User: The target is a tetratricopeptide repeat protein from Streptomyces goshikiensis: WAAQAFTELLTDHQRVLGNNHPDTLNSRGNLATWRGKAGDPAGAAQAFTELLTDAVRVLGAEHPLVEAVHRAAAYWREKAERGS
The starting nanobody, numbered sequentially along its chain, is: EVQLQASGGGLVQAGGSLRLSCAASGSDFITLSMAWYRQSPGKERELVAKSASGRTSYADSVKGRFTISNDAAKNTVDLQMNSLKPEDTAVYYCNADVINLGATRFRIDDVWGQGTQVTVSS

Expert: All structures and binding changes here are computed rather than measured, and reflect how a prediction model rates each variant's interface.

User: Does S33Y+L101M+F106N represent an improvement in binding?

Expert: No, a large predicted regression, with no reliable placement on the target. In the starting design, the binder's CDR3 residue F106 nestles among the target's G29, N30, F48, L65, A68 and V69, a largely nonpolar patch that asparagine probably fills poorly. The binder's S33 also hydrogen-bonds to target R71, and its L101 lies against target T33, W34 and K37, so any of the mutations could contribute.

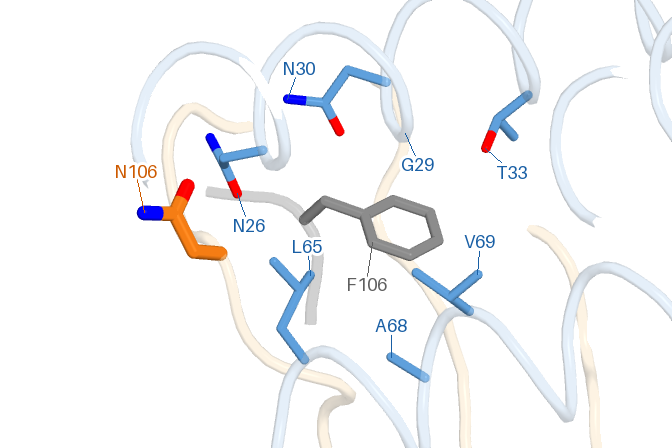
F106N overlaid on the earlier pose near target N26, L65, A68 and V69, with the old side chain gray, the new one orange and target residues blue. Only one of the repeated predictions is pictured each time, with dashes for its possible hydrogen bonds; the description keeps to bonds found in a majority of the models.

User: Is L101P+R107G+D109T predicted to be the better binder?

Expert: No, predicted worse. These CDR3 mutations shift the pose: P101 meets the target's Y75 instead of T33, W34 and K37, and the binder's I30 leaves target Y75 and W76 for R71. Binder R107 and D109 had little or no target contact, so replacing them may act through loop shape.

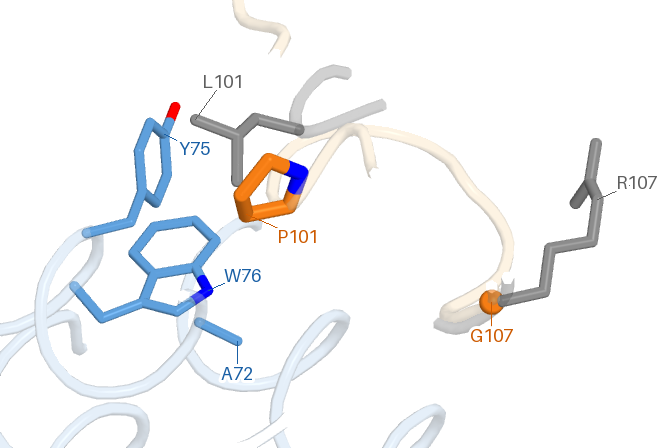
L101P and R107G, with the old binder overlaid on the new pose, near target A72, Y75 and W76.

User: Is L32D+D97S+A103V bad news for binding?

Expert: Yes, predicted binding is far worse, and the pose is uncertain. The binder's L32 in CDR1 rests against target R71 and Y75, while its D97 in CDR3 forms a salt bridge with R71. The variant gives up both the nonpolar side chain and that charge, which likely matters more than enlarging A103, only grazing target N30.

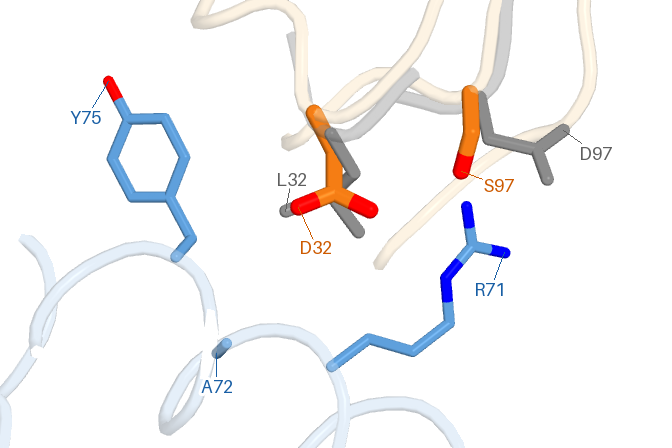
L32D and D97S overlaid on the earlier pose near target R71, A72 and Y75.

User: Would G54E+T104F+R105N make the binder better?

Expert: Probably not; it looks far worse, with no dependable pose. The binder's T104 hydrogen-bonds through backbone to target N26 and N30, and a bulky ring might disturb that close approach. E54 in CDR2 could also be repelled by the target's nearby E78. Binder R105 made only light contact.

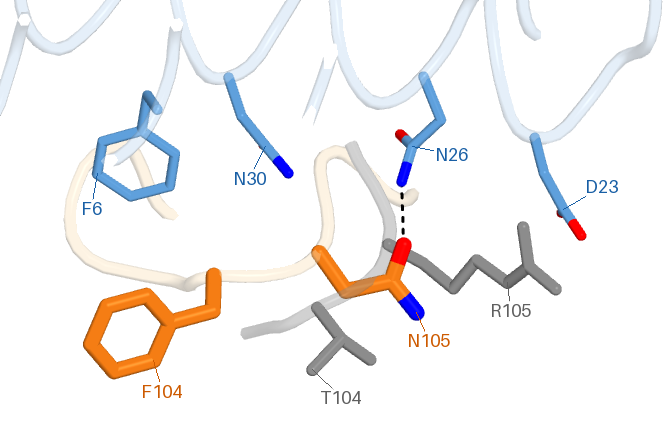
T104F and R105N near target F6, D23, N26 and N30.

User: Is binding gained or reduced with F29K+L32Q+D97E?

Expert: Greatly reduced in the prediction, which settles on no pose. Binder positions 32 and 97 again change together. Glutamate keeps the charge but lengthens the reach toward target R71, and glutamine is a polar substitute for leucine against target Y75. The binder's K29 may also put a like charge near target K37.

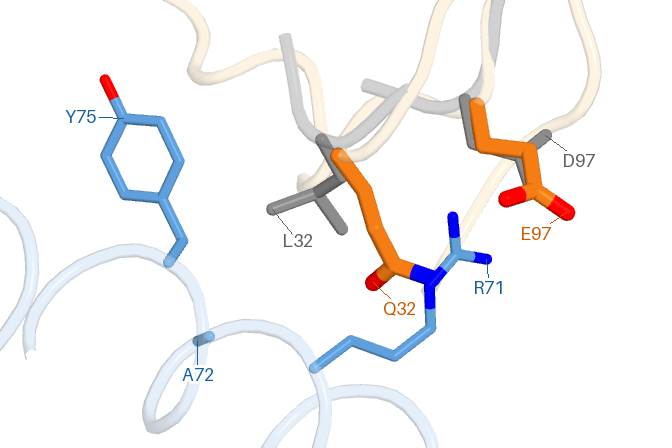
L32Q and D97E overlaid on the earlier pose near target R71, A72 and Y75.

User: Does D28W+T31W improve binding?

Expert: No, a predicted regression, and the placement is unreliable. The binder's D28 in CDR1 touches target W34 and forms a salt bridge with K37, which tryptophan cannot do. Binder T31 only brushes target Y75, and nothing suggests that extra bulk there compensates.

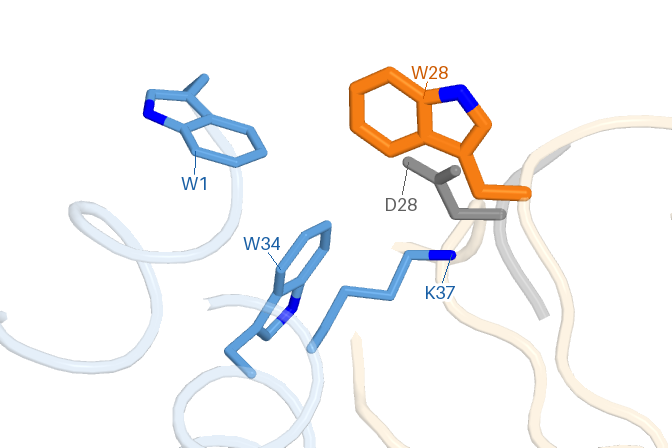
D28W overlaid on the earlier pose near target W1, W34 and K37.

User: Is S33A+F106G predicted to bind better?

Expert: No, predicted far worse, without a trustworthy pose. Alanine lacks the hydroxyl that binder S33 offers target R71, and glycine removes the ring that sits against target F48, L65 and V69. The missing ring is plausibly the larger loss, though the two are not separated.

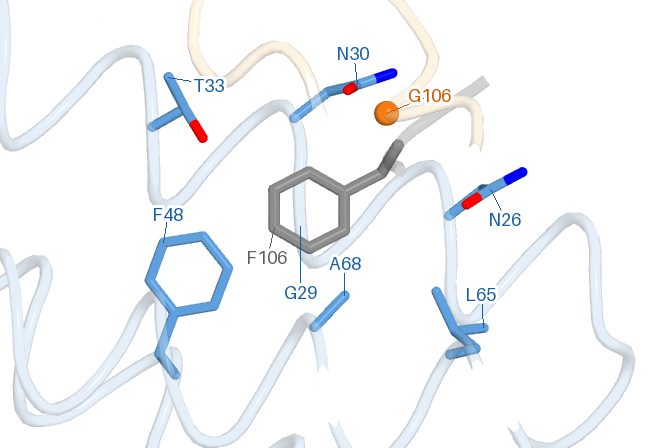
F106G near target G29, F48, L65 and A68.

User: Is S33G+S53K+G54D bad news for the binder?

Expert: Yes, very bad news for predicted binding, and no clear pose emerges. The binder again loses the S33 side chain facing target R71. In CDR2, K53 could in principle pair with target E78, but D54 brings a like charge toward that same residue.

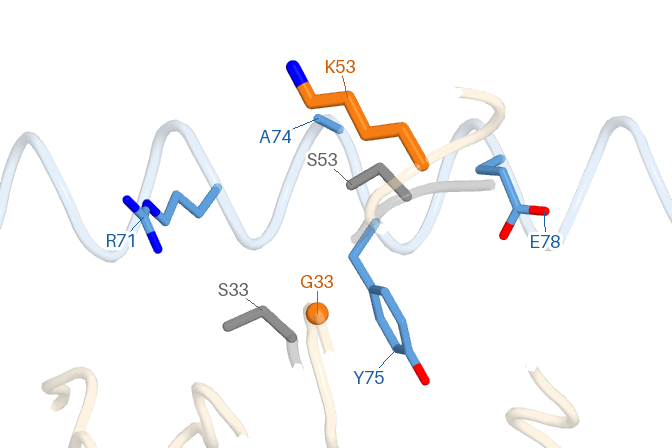
S53K and S33G near target R71, A74, Y75 and E78.

User: Would L101P+D110S make the binder better?

Expert: Probably, yes; it is predicted better and becomes the best design so far. The binder's P101 keeps leucine's contacts with target T33, W34 and K37 and adds a backbone hydrogen bond to W34. Proline may steady CDR3, although S110, which has no lasting target contact, could share the credit. The earlier setback with L101P therefore seems to depend on its companion mutations.

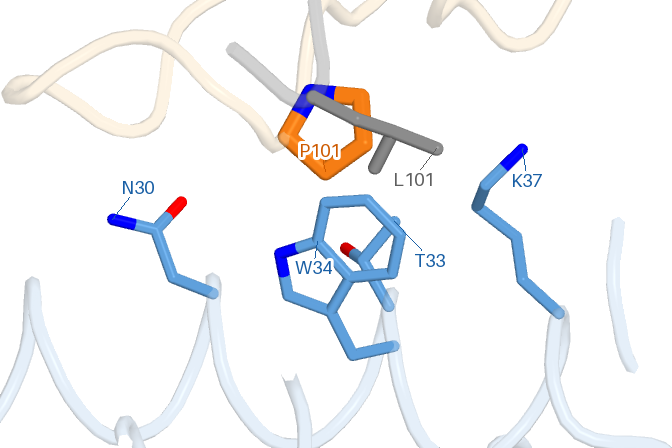
L101P near target N30, T33, W34 and K37.

User: With those mutations carried forward, is binding gained or reduced with V98I+D109K?

Expert: Reduced, according to the prediction. Neither CDR3 position holds the target before or after, yet the pose shifts. The binder's I30 loses target W76, its L32 loses Y75, and its S33 loses the hydrogen bond to R71, and new CDR1 contacts do not make up for it. Both variants replacing D109 shift the pose, hinting at a role in loop shape.

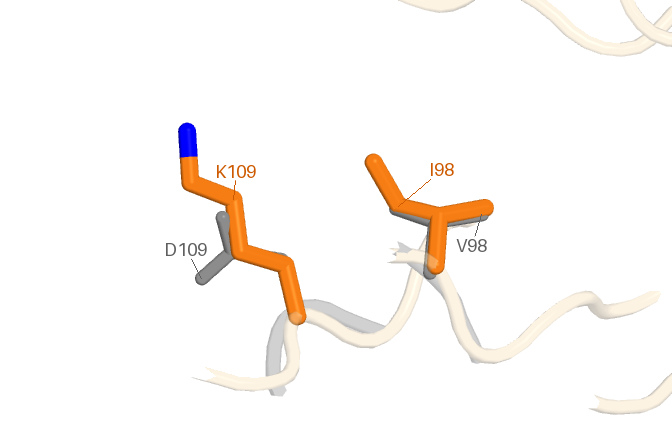
V98I and D109K, with the old binder overlaid on the new pose and no target residue close enough to draw.

User: Does D97Q+P101F+R105H represent an improvement?

Expert: No, a predicted regression. The binder's neutral Q97 loses the salt bridge to target R71, and the pose moves. Its F101 finds target A72, Y75 and W76, and its H105 settles against N30, but binder I30, L32 and S33 lose their respective contacts with target W76, Y75 and R71. The new contacts seem a poor trade for the old arrangement.

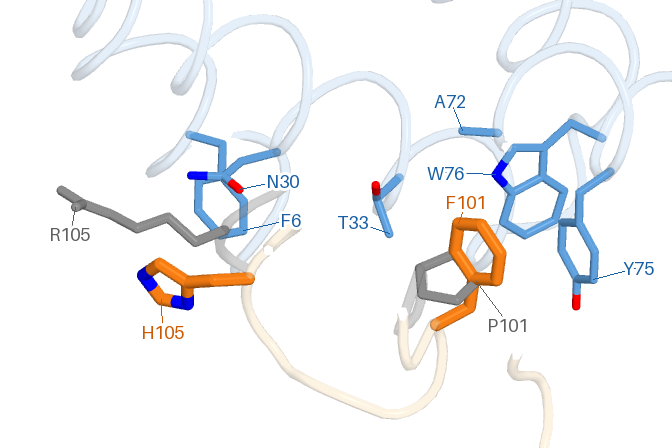
P101F and R105H, with the old binder overlaid on the new pose, near target N30, A72, Y75 and W76.

User: Is I30T+D97E predicted to be the better binder?

Expert: No, predicted worse. The binder's I30 spans target K37, Y75 and W76, whereas the smaller, more polar threonine reaches only Y75. E97 keeps the salt bridge to target R71 but not the snug fit against it, and binder S33 loses its hydrogen bond there. The right charge alone may not be enough.

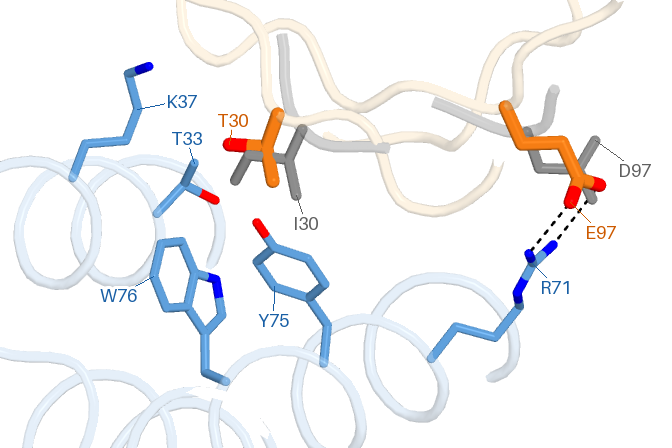
I30T and D97E near target K37, R71, Y75 and W76.

User: Is P101Y+G102D+F106W bad news for binding?

Expert: Yes, it is predicted far worse, with no credible pose. Tryptophan may be too large for the spot binder F106 occupies beside target L65 and V69. However, Y101 and D102 also replace a proline and a glycine near target W34, which could reshape CDR3.

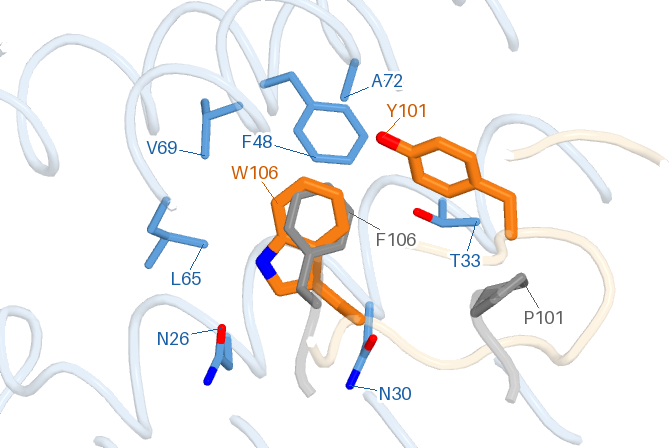
F106W and P101Y near target N30, T33, F48, L65 and V69.

User: Would F29L+L32D make the binder better?

Expert: Probably not; it looks far worse, and the model cannot place it reliably. Binder F29 only skims target K37, so L32D is the likelier cause. Although aspartate could attract target R71, it lacks leucine's nonpolar surface for R71 and Y75, and this time D97 is intact.

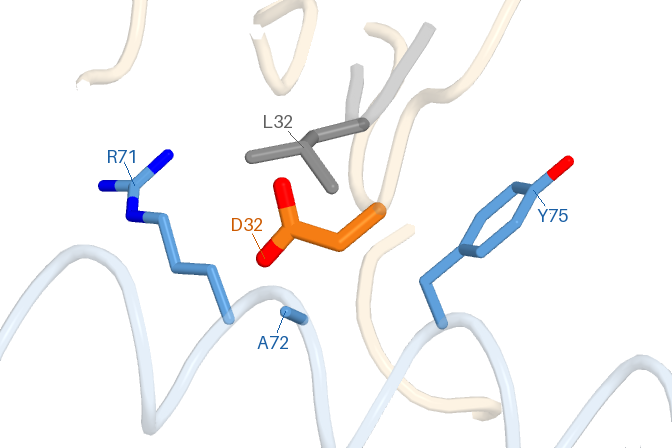
L32D near target R71, A72 and Y75.

User: Is binding gained or reduced with T31E+N100P+T104G?

Expert: Gained, in the prediction, making this the best design so far. The binder's G104 keeps the backbone hydrogen bond to target N30 but not to N26. Binder A103 now meets target F6, and D28 adds a backbone hydrogen bond to K37, while P101 leaves T33 and W34. E31 still only brushes target Y75, and P100 has no stable contact. Proline and glycine may favor a better CDR3 shape, but the contacts do not single out a cause.

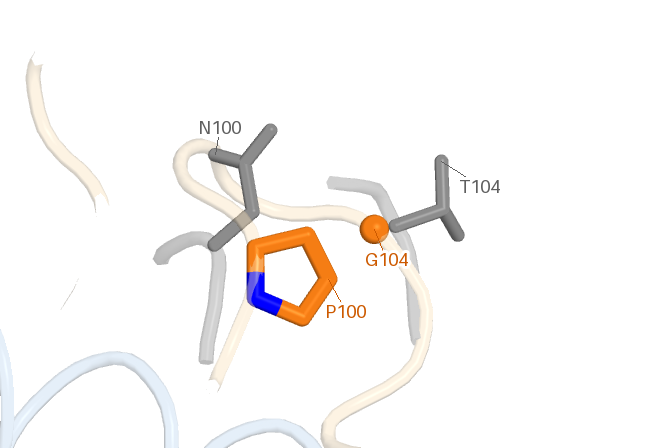
T104G and N100P, with no target residue close enough to draw.

User: Building on that design, does D28Y+F106Y+I108L improve binding?

Expert: No, a large predicted regression, with no convincing pose. Y28 forfeits the salt bridge to target K37, and Y106 would bring a hydroxyl into the nonpolar patch. L108 changes the branching of a side chain that fits against target E67, A68 and R71. Their separate effects are unknown.

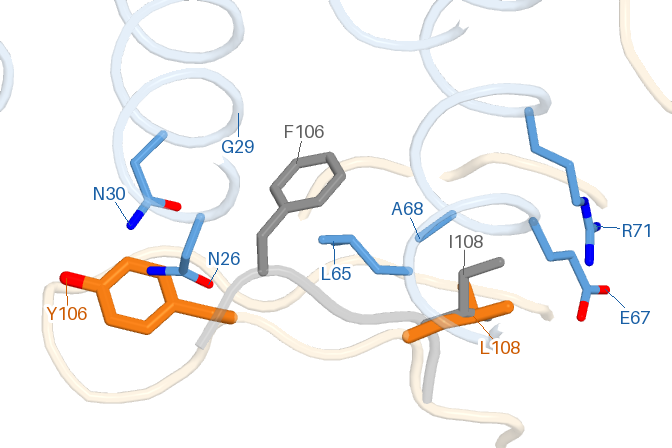
F106Y and I108L overlaid on the earlier pose near target N26, L65, E67, A68 and R71.

User: Which design is best overall?

Expert: It carries T31E+N100P+L101P+T104G+D110S and is predicted to bind far better than the start, with moderate confidence in its interface.
Its sequence is: EVQLQASGGGLVQAGGSLRLSCAASGSDFIELSMAWYRQSPGKERELVAKSASGRTSYADSVKGRFTISNDAAKNTVDLQMNSLKPEDTAVYYCNADVIPPGAGRFRIDSVWGQGTQVTVSS

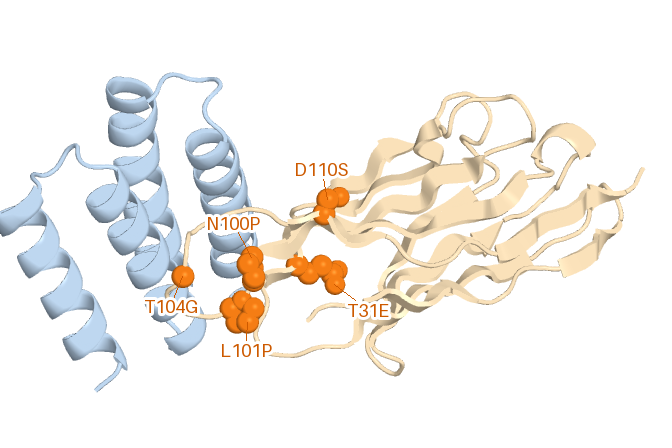
The final complex, with the target pale blue, the binder pale orange and side chains that differ from the start as orange spheres.

User: What does this target want from a binder?

Expert: The predictions favor phenylalanine at binder position 106, filling the helical patch around target F48, L65, A68 and V69, with I108 alongside. Around target R71, they favor a short acid at binder 97 and serine at 33. Nonpolar binder I30 and L32 cover target Y75, reaching W76 and R71 respectively, and an acid at binder 28 pairs with target K37. In CDR3, the favored design has prolines at 100 and 101, followed by small residues, with A103 and G104 hydrogen-bonding through backbone to target N30.

The predictions disfavor variants that replace binder F106, even with another aromatic, put polar residues at 30 or 32, add bulk at 101 or 104, or alter D28, S33, D97 or D109. Because every variant combines mutations, these preferences are inferred from recurring patterns and contacts.